Side-chain replacements in a nanobody directed at ketosteroid isomerase

A loop tryptophan marks the binding site on this ketosteroid isomerase from Acidobacteriota, forming a hydrophobic patch with phenylalanine, isoleucine and methionine side chains. The site also includes a helix bearing polar residues and a proline-containing loop. All structures and binding effects described here are predicted by computation, with no experimental measurement.

Target sequence: MTEQISADKISRAVRAYFLAIRAMDADAFANTFAEDGTTCDPMGTPSIAGRDGIREFLSSICKNFKSVGLTEESIFVAGNGAAVKWTGKGTSANGKEVRFEGIDVFEVNQDGKIQNVWAYWNPAEMIAQL

Starting nanobody (VHH) sequence: EVQLVESGGGLVKPGGSLRLSCAASGRTFSRYTLAWFRQAPGKEREFVSAIDWDGSTEYADSVKGRFTISRDNAKNSLYLQMNSLRAEDTAVYYCAASAWVLSLRDSDLWAYWGQGTLVTVSS

Backbone model:
């Protein structure tokens, strides 16, 4: 008897997530998550839970860049979530341009807030350009 | 905002030891990569050591075998055990933290910094 969230609601949650990162807006980013939402980014690192920790996480990343953003290239909605291929670009604080890419898996709750993120990407490939 | 506060600096004779501590605030300490940098008068800030969230460590060649970095996630604390100290180790020591580590050795690419603690190695 699990109620299924609409694909439009899932897509809007995902797009809000990426828009907040492009805006480098840690408050907006944290607000795309449920209050008890989690992110594991990248996979293999300790999961971060709760809006305060998620806000702090993006704030840390933003301090390392003059600009950074991810573009959701393809969104595949199923069930209560989505798999998203994205591409990233940024200018590091030392002025170097980077390009990177990955796949994020999202779970979205009935309120249209992100409950979980699992980010599949390899930061080493981005770091090698710096 | 993450706050970092170093302690444990002081005056020590060559060959002696000191242990530096860095107390961190914030909600995601266990996710951070942590580092020590140092800056001698008139010099640029230089990398000393780093420890990742999984316990992996890196050391500058000048301190390998003499310095040991460690972390205690339960206490939100970072440590640097400094043995066999030399005059060349005289500097202000800073702790740093970032969730993404873009370059271990480039001080411009670390998100949060402490105010520093002075270590003087002198006869």
């Amino acid at each position: 008897m699990t109620e299924q969230i609409s694909a439009d609601k899932i897509s809007r949650a995902v797009r809000a997530y990426f828009l907040a990162i492009r805006a480098m807006d840690a408050d907006a980013f944290a607000n795309t998550f449920a209050e008890d939402g989690t992110t594991c980014d990248p996979m293999g690192t300790p999961s971060i839970a709760g809006r305060d920790g998620i806000r702090e996480f993006l704030s840390s990343i933003c301090k390392n860049f003059k600009s950074v953003g991810l573009t959701e290239e393809s969104i595949f909605v199923a069930g209560n979530g989505a798999a998203v291929k994205w591409t990233g670009k940024g200018t590091s604080a030392n002025g170097k341009e980077v390009r990177f890419e990955g796949i994020d898996v999202f779970e979205v709750n009935q309120d249209g807030k992100i409950q979980n993120v699992w980010a599949y990407w390899n930061p080493a490939e981005m770091i090698a350009q710096l | 905002e993450v706050q970092l506060v170093e302690s444990g600096g002081g005056l020590v004779k060559p060959g002696g030891s000191l242990r530096l501590s860095c107390a961190a605030s914030g909600r995601t300490f266990s996710r951070y990569t942590l580092a020590w940098f140092r800056q001698a008068p008139g010099k640029e800030r230089e990398f000393v050591s780093a420890i990742d969230w999984d316990g992996s460590t890196e050391y500058a060649d000048s301190v390998k075998g003499r310095f040991t970095i460690s972390r205690d996630n339960a206490k939100n604390s970072l440590y640097l055990q400094m043995n066999s100290l030399r005059a060349e180790d005289t500097a202000v020591y800073y702790c740093a933290a970032s969730a993404w580590v873009l370059s271990l050795r480039d001080s411009d690419l670390w998100a949060y910094w402490g105010q520093g603690t002075l270590v003087t190695v002198s006869s």

Numbering is sequential along each chain and follows no antibody scheme. Initially, binder W100 in CDR3 lies against target W121, while binder R31 in CDR1 and W53 in CDR2 meet the target loop spanning D41 to I48. Replacements always refer to the binder, and each variant is compared with the parent sequence, the best design up to that point.

R27K/A111S gives higher predicted affinity. In CDR3, the new S111 hydroxyl hydrogen-bonds to target S60 and N64 while preserving alanine's packing, and binder S98 gains a bond to target N64. In CDR1, K27 keeps arginine's contacts and adds target G53. A small polar group plausibly suits this polar helix face, although neither replacement is tested alone. Both are carried forward.

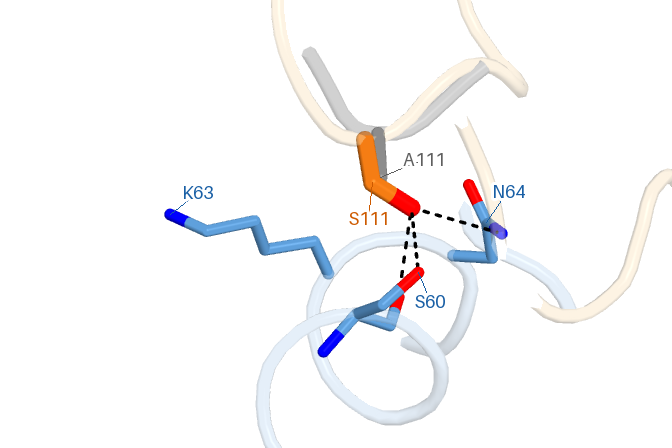
A111S beside target S60, K63 and N64, with the old side chain gray, the new one orange and target residues blue. Throughout, dashed lines are the polar contacts of just the one model drawn; the text follows the consensus of the predictions, so the two can differ.

W53N/A99L/W100I is predicted to be severely damaging. In the parent sequence, binder W53 covers target G44 to P46, binder A99 rests on target F57, and binder W100 contacts the patch around target I61, F65, W121 and M126. The variant cannot be placed reliably on the target, so lost aromatic surface and crowding by leucine are only possible explanations.

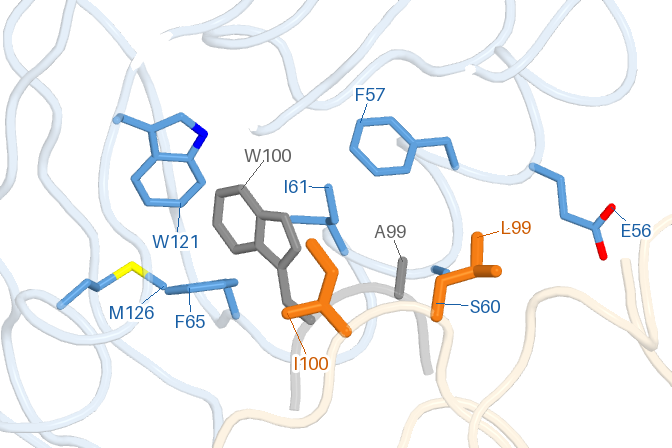
W100I and A99L with target F57, I61, F65, W121 and M126.

For R31Y/S98E, predicted affinity is much lower. The replacements remove binder R31, which hydrogen-bonds to target T45 and the D41 backbone, and binder S98, which bonds to target N64. No dependable binding geometry emerges. Tyrosine may be unable to mimic arginine's flexible donor group, and glutamate may be too large for its position.

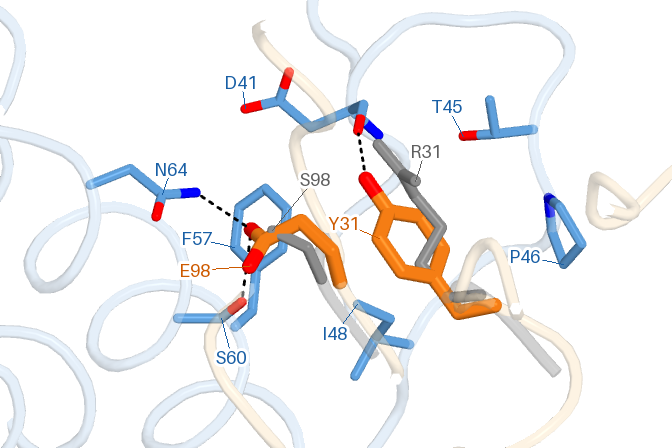
R31Y and S98E with target D41, T45, S60 and N64.

L102M/D108I/L109N, all in CDR3, lowers predicted affinity. Binder M102 retains target F65 and L130 but leaves N64, and binder I108 settles against target A93. Binder N109 gives up leucine's packing against target A93 and N94, and the bond from binder D106 to target N94 disappears. Position 109 may need a nonpolar side chain.

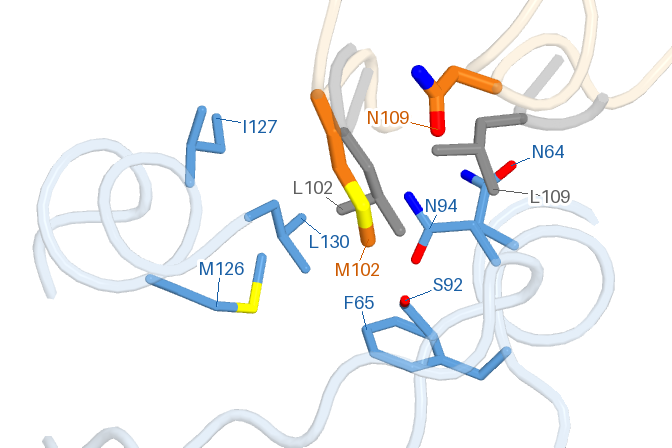
L102M and L109N with target N64, F65, N94 and L130.

Y32K/D106S/S111D is predicted to be damaging. Binder position 32 remains at the margin of contact, while S106 loses aspartate's bond to target N94. Binder D111 still bonds to target N64 but forfeits serine's bonds to target S60 and its packing along the helix. A carboxylate cannot donate hydrogen bonds as a hydroxyl does, which may contribute.

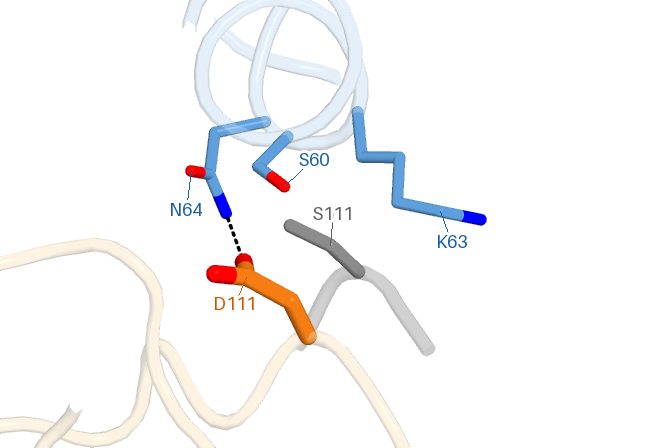
S111D with target S60, K63 and N64.

With T33V/V101T, predicted affinity is higher. Local contacts do not explain this: before and after, binder position 33 has no stable contact and position 101 only grazes target I127. Elsewhere, binder W100 gains a side-chain hydrogen bond to target N64 and contact with P123, and binder L104 reaches target I127, although binder S98 and A99 lose hydrogen bonds. An indirect adjustment of CDR3 is possible. Both replacements enter the parent sequence.

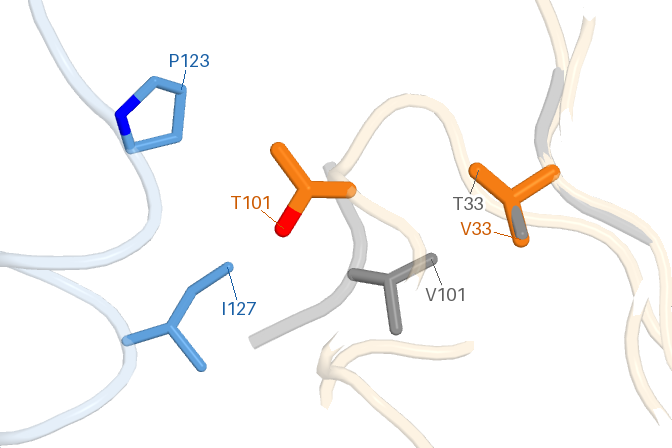
V101T and T33V with target P123 and I127, the old binder superimposed on the new pose.

T28Q/R31V sharply lowers predicted affinity. Binder Q28 keeps the backbone bond to target E56 but loses the bond made by threonine's hydroxyl. Binder V31 still touches target P46 and I48, but its short nonpolar side chain cannot bond to target D41 or T45. CDR1 thus appears less well anchored on both helix and loop.

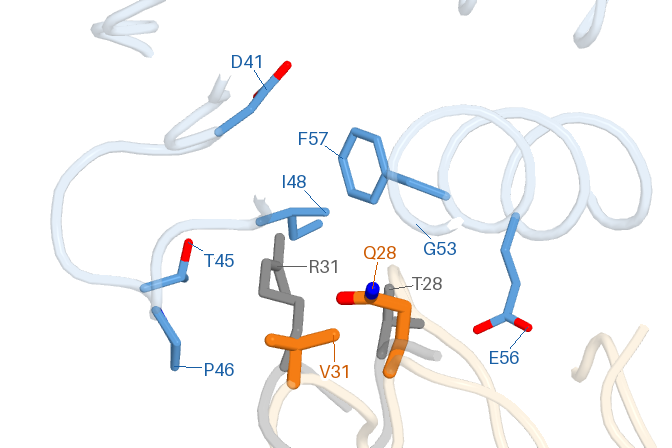
R31V and T28Q with target D41, T45, I48 and E56.

K27R/R31N/W53Y is predicted to be strongly damaging. Binder R27 lacks lysine's backbone bond to target E56, and binder N31 merely brushes target P46 to I48. Because binder Y53 preserves tryptophan's contacts with target T45 and P46, the clearer losses lie in CDR1, where asparagine is probably too short to stand in for arginine.

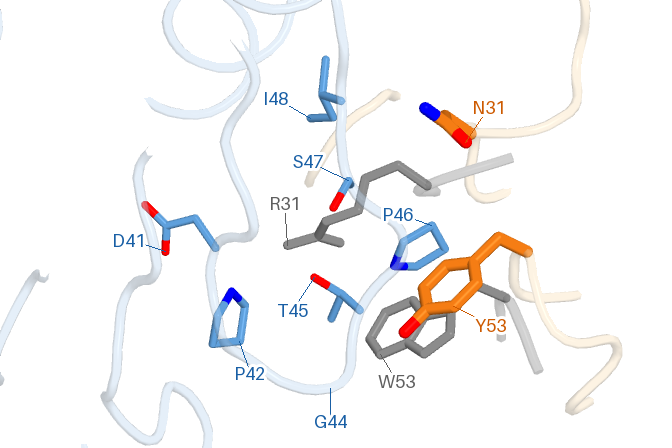
R31N and W53Y with target D41, T45, P46 and I48.

W100Y/W110L yields much lower predicted affinity. Binder W100 spans target I61, F65, W121, P123, M126 and I127 and hydrogen-bonds to N64, whereas tyrosine retains only target I61. Binder position 110 hardly meets the target in either form. The broad indole ring is therefore the likelier loss, although a structural role for binder W110 is not excluded.

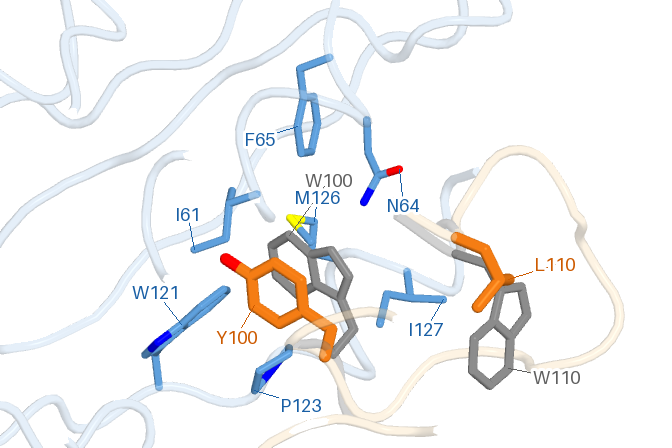
W100Y and W110L with target I61, N64, F65, W121 and M126.

For W53N/D108P/L109N, predicted affinity falls steeply. Binder N53 keeps target P46 but loses T45, binder P108 lacks aspartate's bond to target N94, and binder N109 gives up the packing that leucine now makes with target N64, I127 and L130. Reduced nonpolar coverage may be responsible, and proline may also distort CDR3.

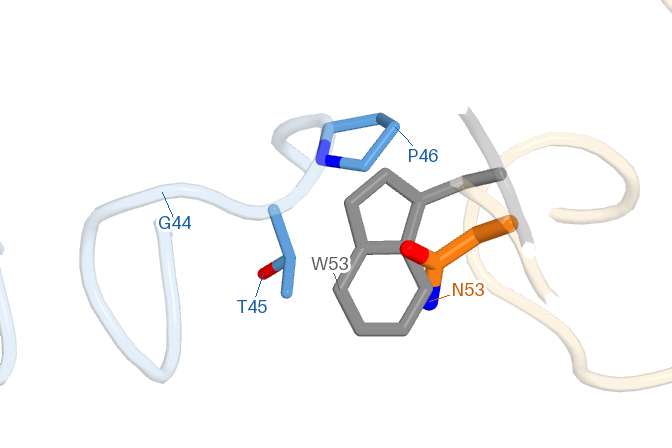
W53N with target G44, T45 and P46.

R31K/W53Y/S103Y is predicted to be highly damaging. Binder K31 preserves the bonds to target D41 and T45, binder Y53 adds one to the target G44 backbone, and binder Y103 makes no lasting contact. Lysine does lose packing with target T45 and P46, and binder L109 leaves target I127, but the contacts explain the size of the effect poorly.

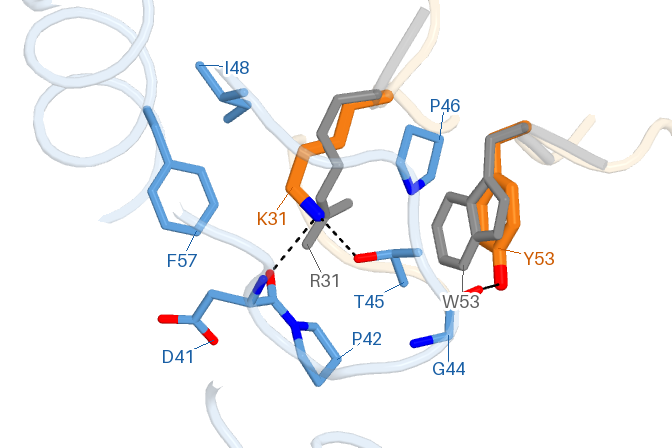
R31K and W53Y with target D41, G44, T45 and P46.

R31N/S103M/D108S has lower predicted affinity than the parent sequence. Binder N31 bonds to the target P46 backbone instead of D41 and T45, binder M103 has no persistent contact, and binder S108 loses the bond to target N94. The new loop contact seems insufficient to offset these losses.

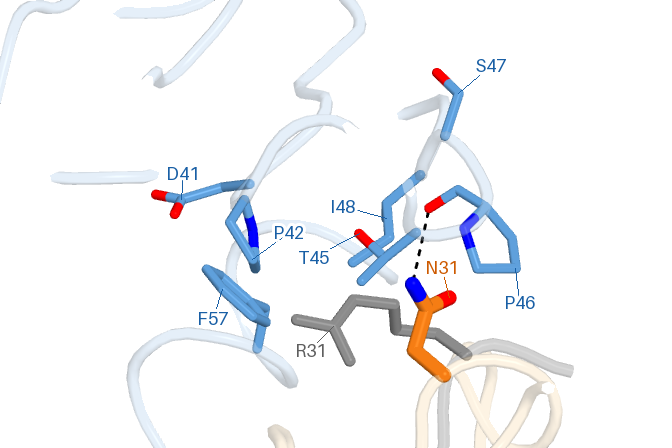
R31N with target D41, T45, P46 and I48.

With R31S/Y32F/W53N, predicted affinity is far lower. Binder S31 retains only target I48, and binder N53 only target P46, while binder F32 lacks the hydroxyl that bonded to target E56. Shrinking both large side chains on the target loop probably leaves it poorly held.

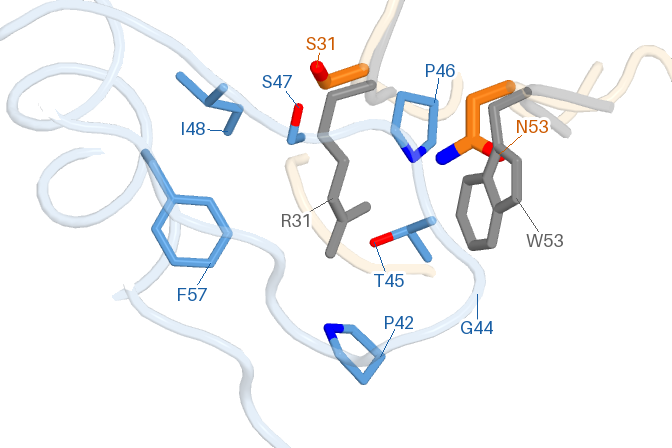
R31S and W53N with target T45, P46 and I48.

K27Y/R31L is predicted to be damaging. Binder Y27 keeps lysine's contacts and adds packing against target E56. Binder L31 stays on target P46 and I48 without bonding to D41 or T45, suggesting that hydrophobic contact alone does not replace arginine.

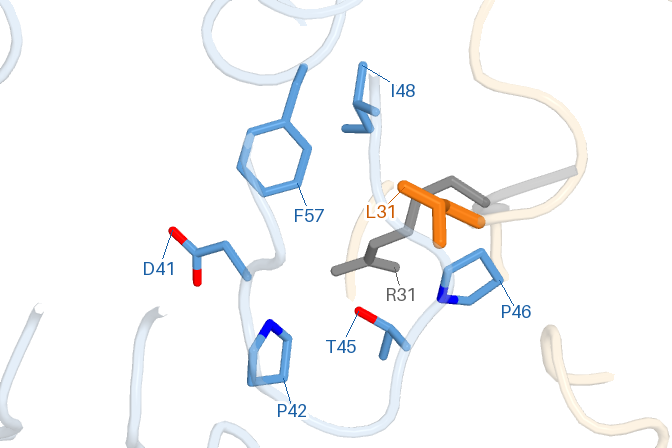
R31L with target D41, T45, P46 and I48.

K27R/S111L reduces predicted affinity. Binder L111 lies against target S59, S60 and K63 but cannot form serine's hydrogen bonds. The nanobody shifts, with its R27 disengaging and its T28 leaving target I48 and G53. Extra bulk against the helix may cause this displacement.

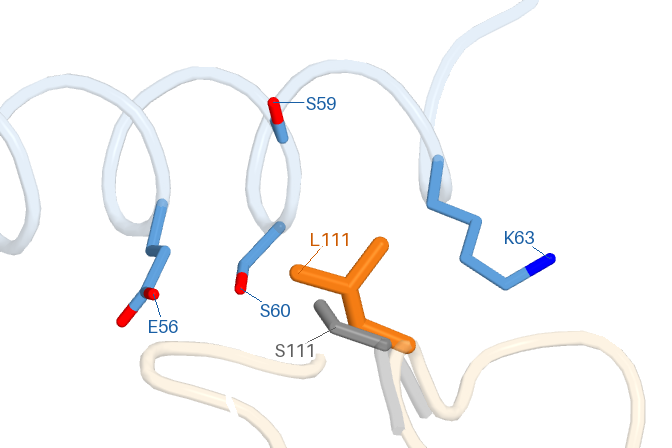
S111L with target E56, S59, S60 and K63, the old binder superimposed on the new pose.

Y32F/L34M/E58D is predicted to be advantageous. Binder F32 exchanges tyrosine's hydrogen bond to target E56 for packing against S60, and binder R31 gains contact with target F57, while binder D108 loses its bond to target N94. Binder positions 34 and 58 have no stable target contact before or after, so any contribution from them is presumably indirect. The tyrosine hydroxyl appears dispensable here, which points to the other replacements as the liability in R31S/Y32F/W53N. All three are retained.

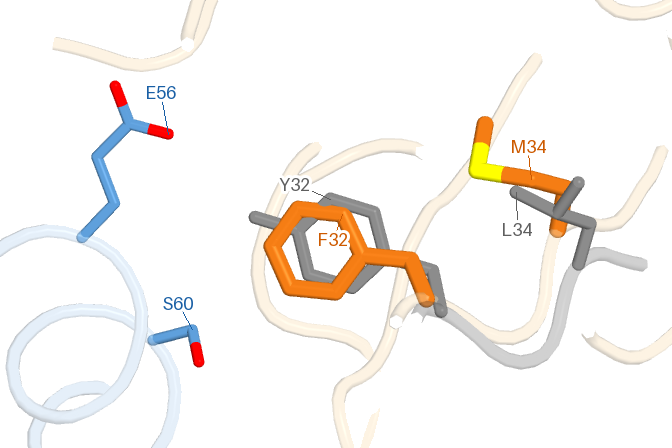
Y32F and L34M with target E56 and S60.

The best design overall carries R27K/Y32F/T33V/L34M/E58D/V101T/A111S. Its predicted affinity is much higher than that of the starting nanobody, and its interface is modelled with confidence.

Final sequence: EVQLVESGGGLVKPGGSLRLSCAASGKTFSRFVMAWFRQAPGKEREFVSAIDWDGSTDYADSVKGRFTISRDNAKNSLYLQMNSLRAEDTAVYYCAASAWTLSLRDSDLWSYWGQGTLVTVSS

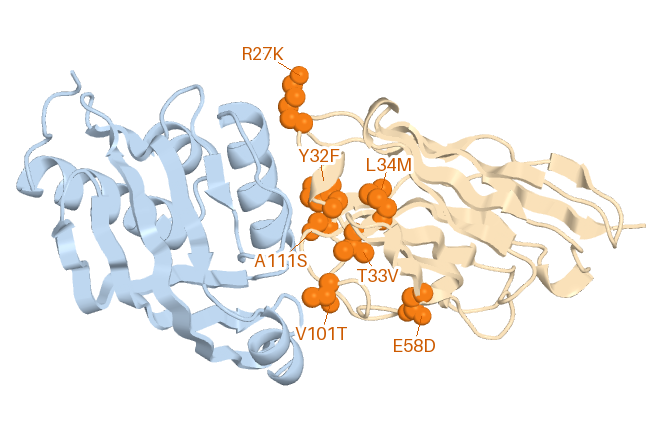
The final complex, with the target pale blue, the binder pale orange and side chains that differ from the start as orange spheres.

The predictions favor a binder that engages the hydrophobic patch, the loop and the helix together, although every positional preference is inferred from combined replacements. At the patch, they favor tryptophan at binder position 100 against target W121 and its neighbors, supported by leucine at binder position 109. At the loop, they favor arginine at binder position 31, which combines packing with bonds to target D41 and T45, and tryptophan at binder position 53 over target T45 and P46. Along the helix, small hydroxyl side chains are preferred: binder T28 for target E56, and binder S111 for target S60 and N64. Phenylalanine is tolerated at binder position 32. The changes to avoid are bulk or negative charge at binder position 111, asparagine at 109, and replacement of R31, W53 or W100, where even conservative exchanges occur only in variants with much lower predicted affinity.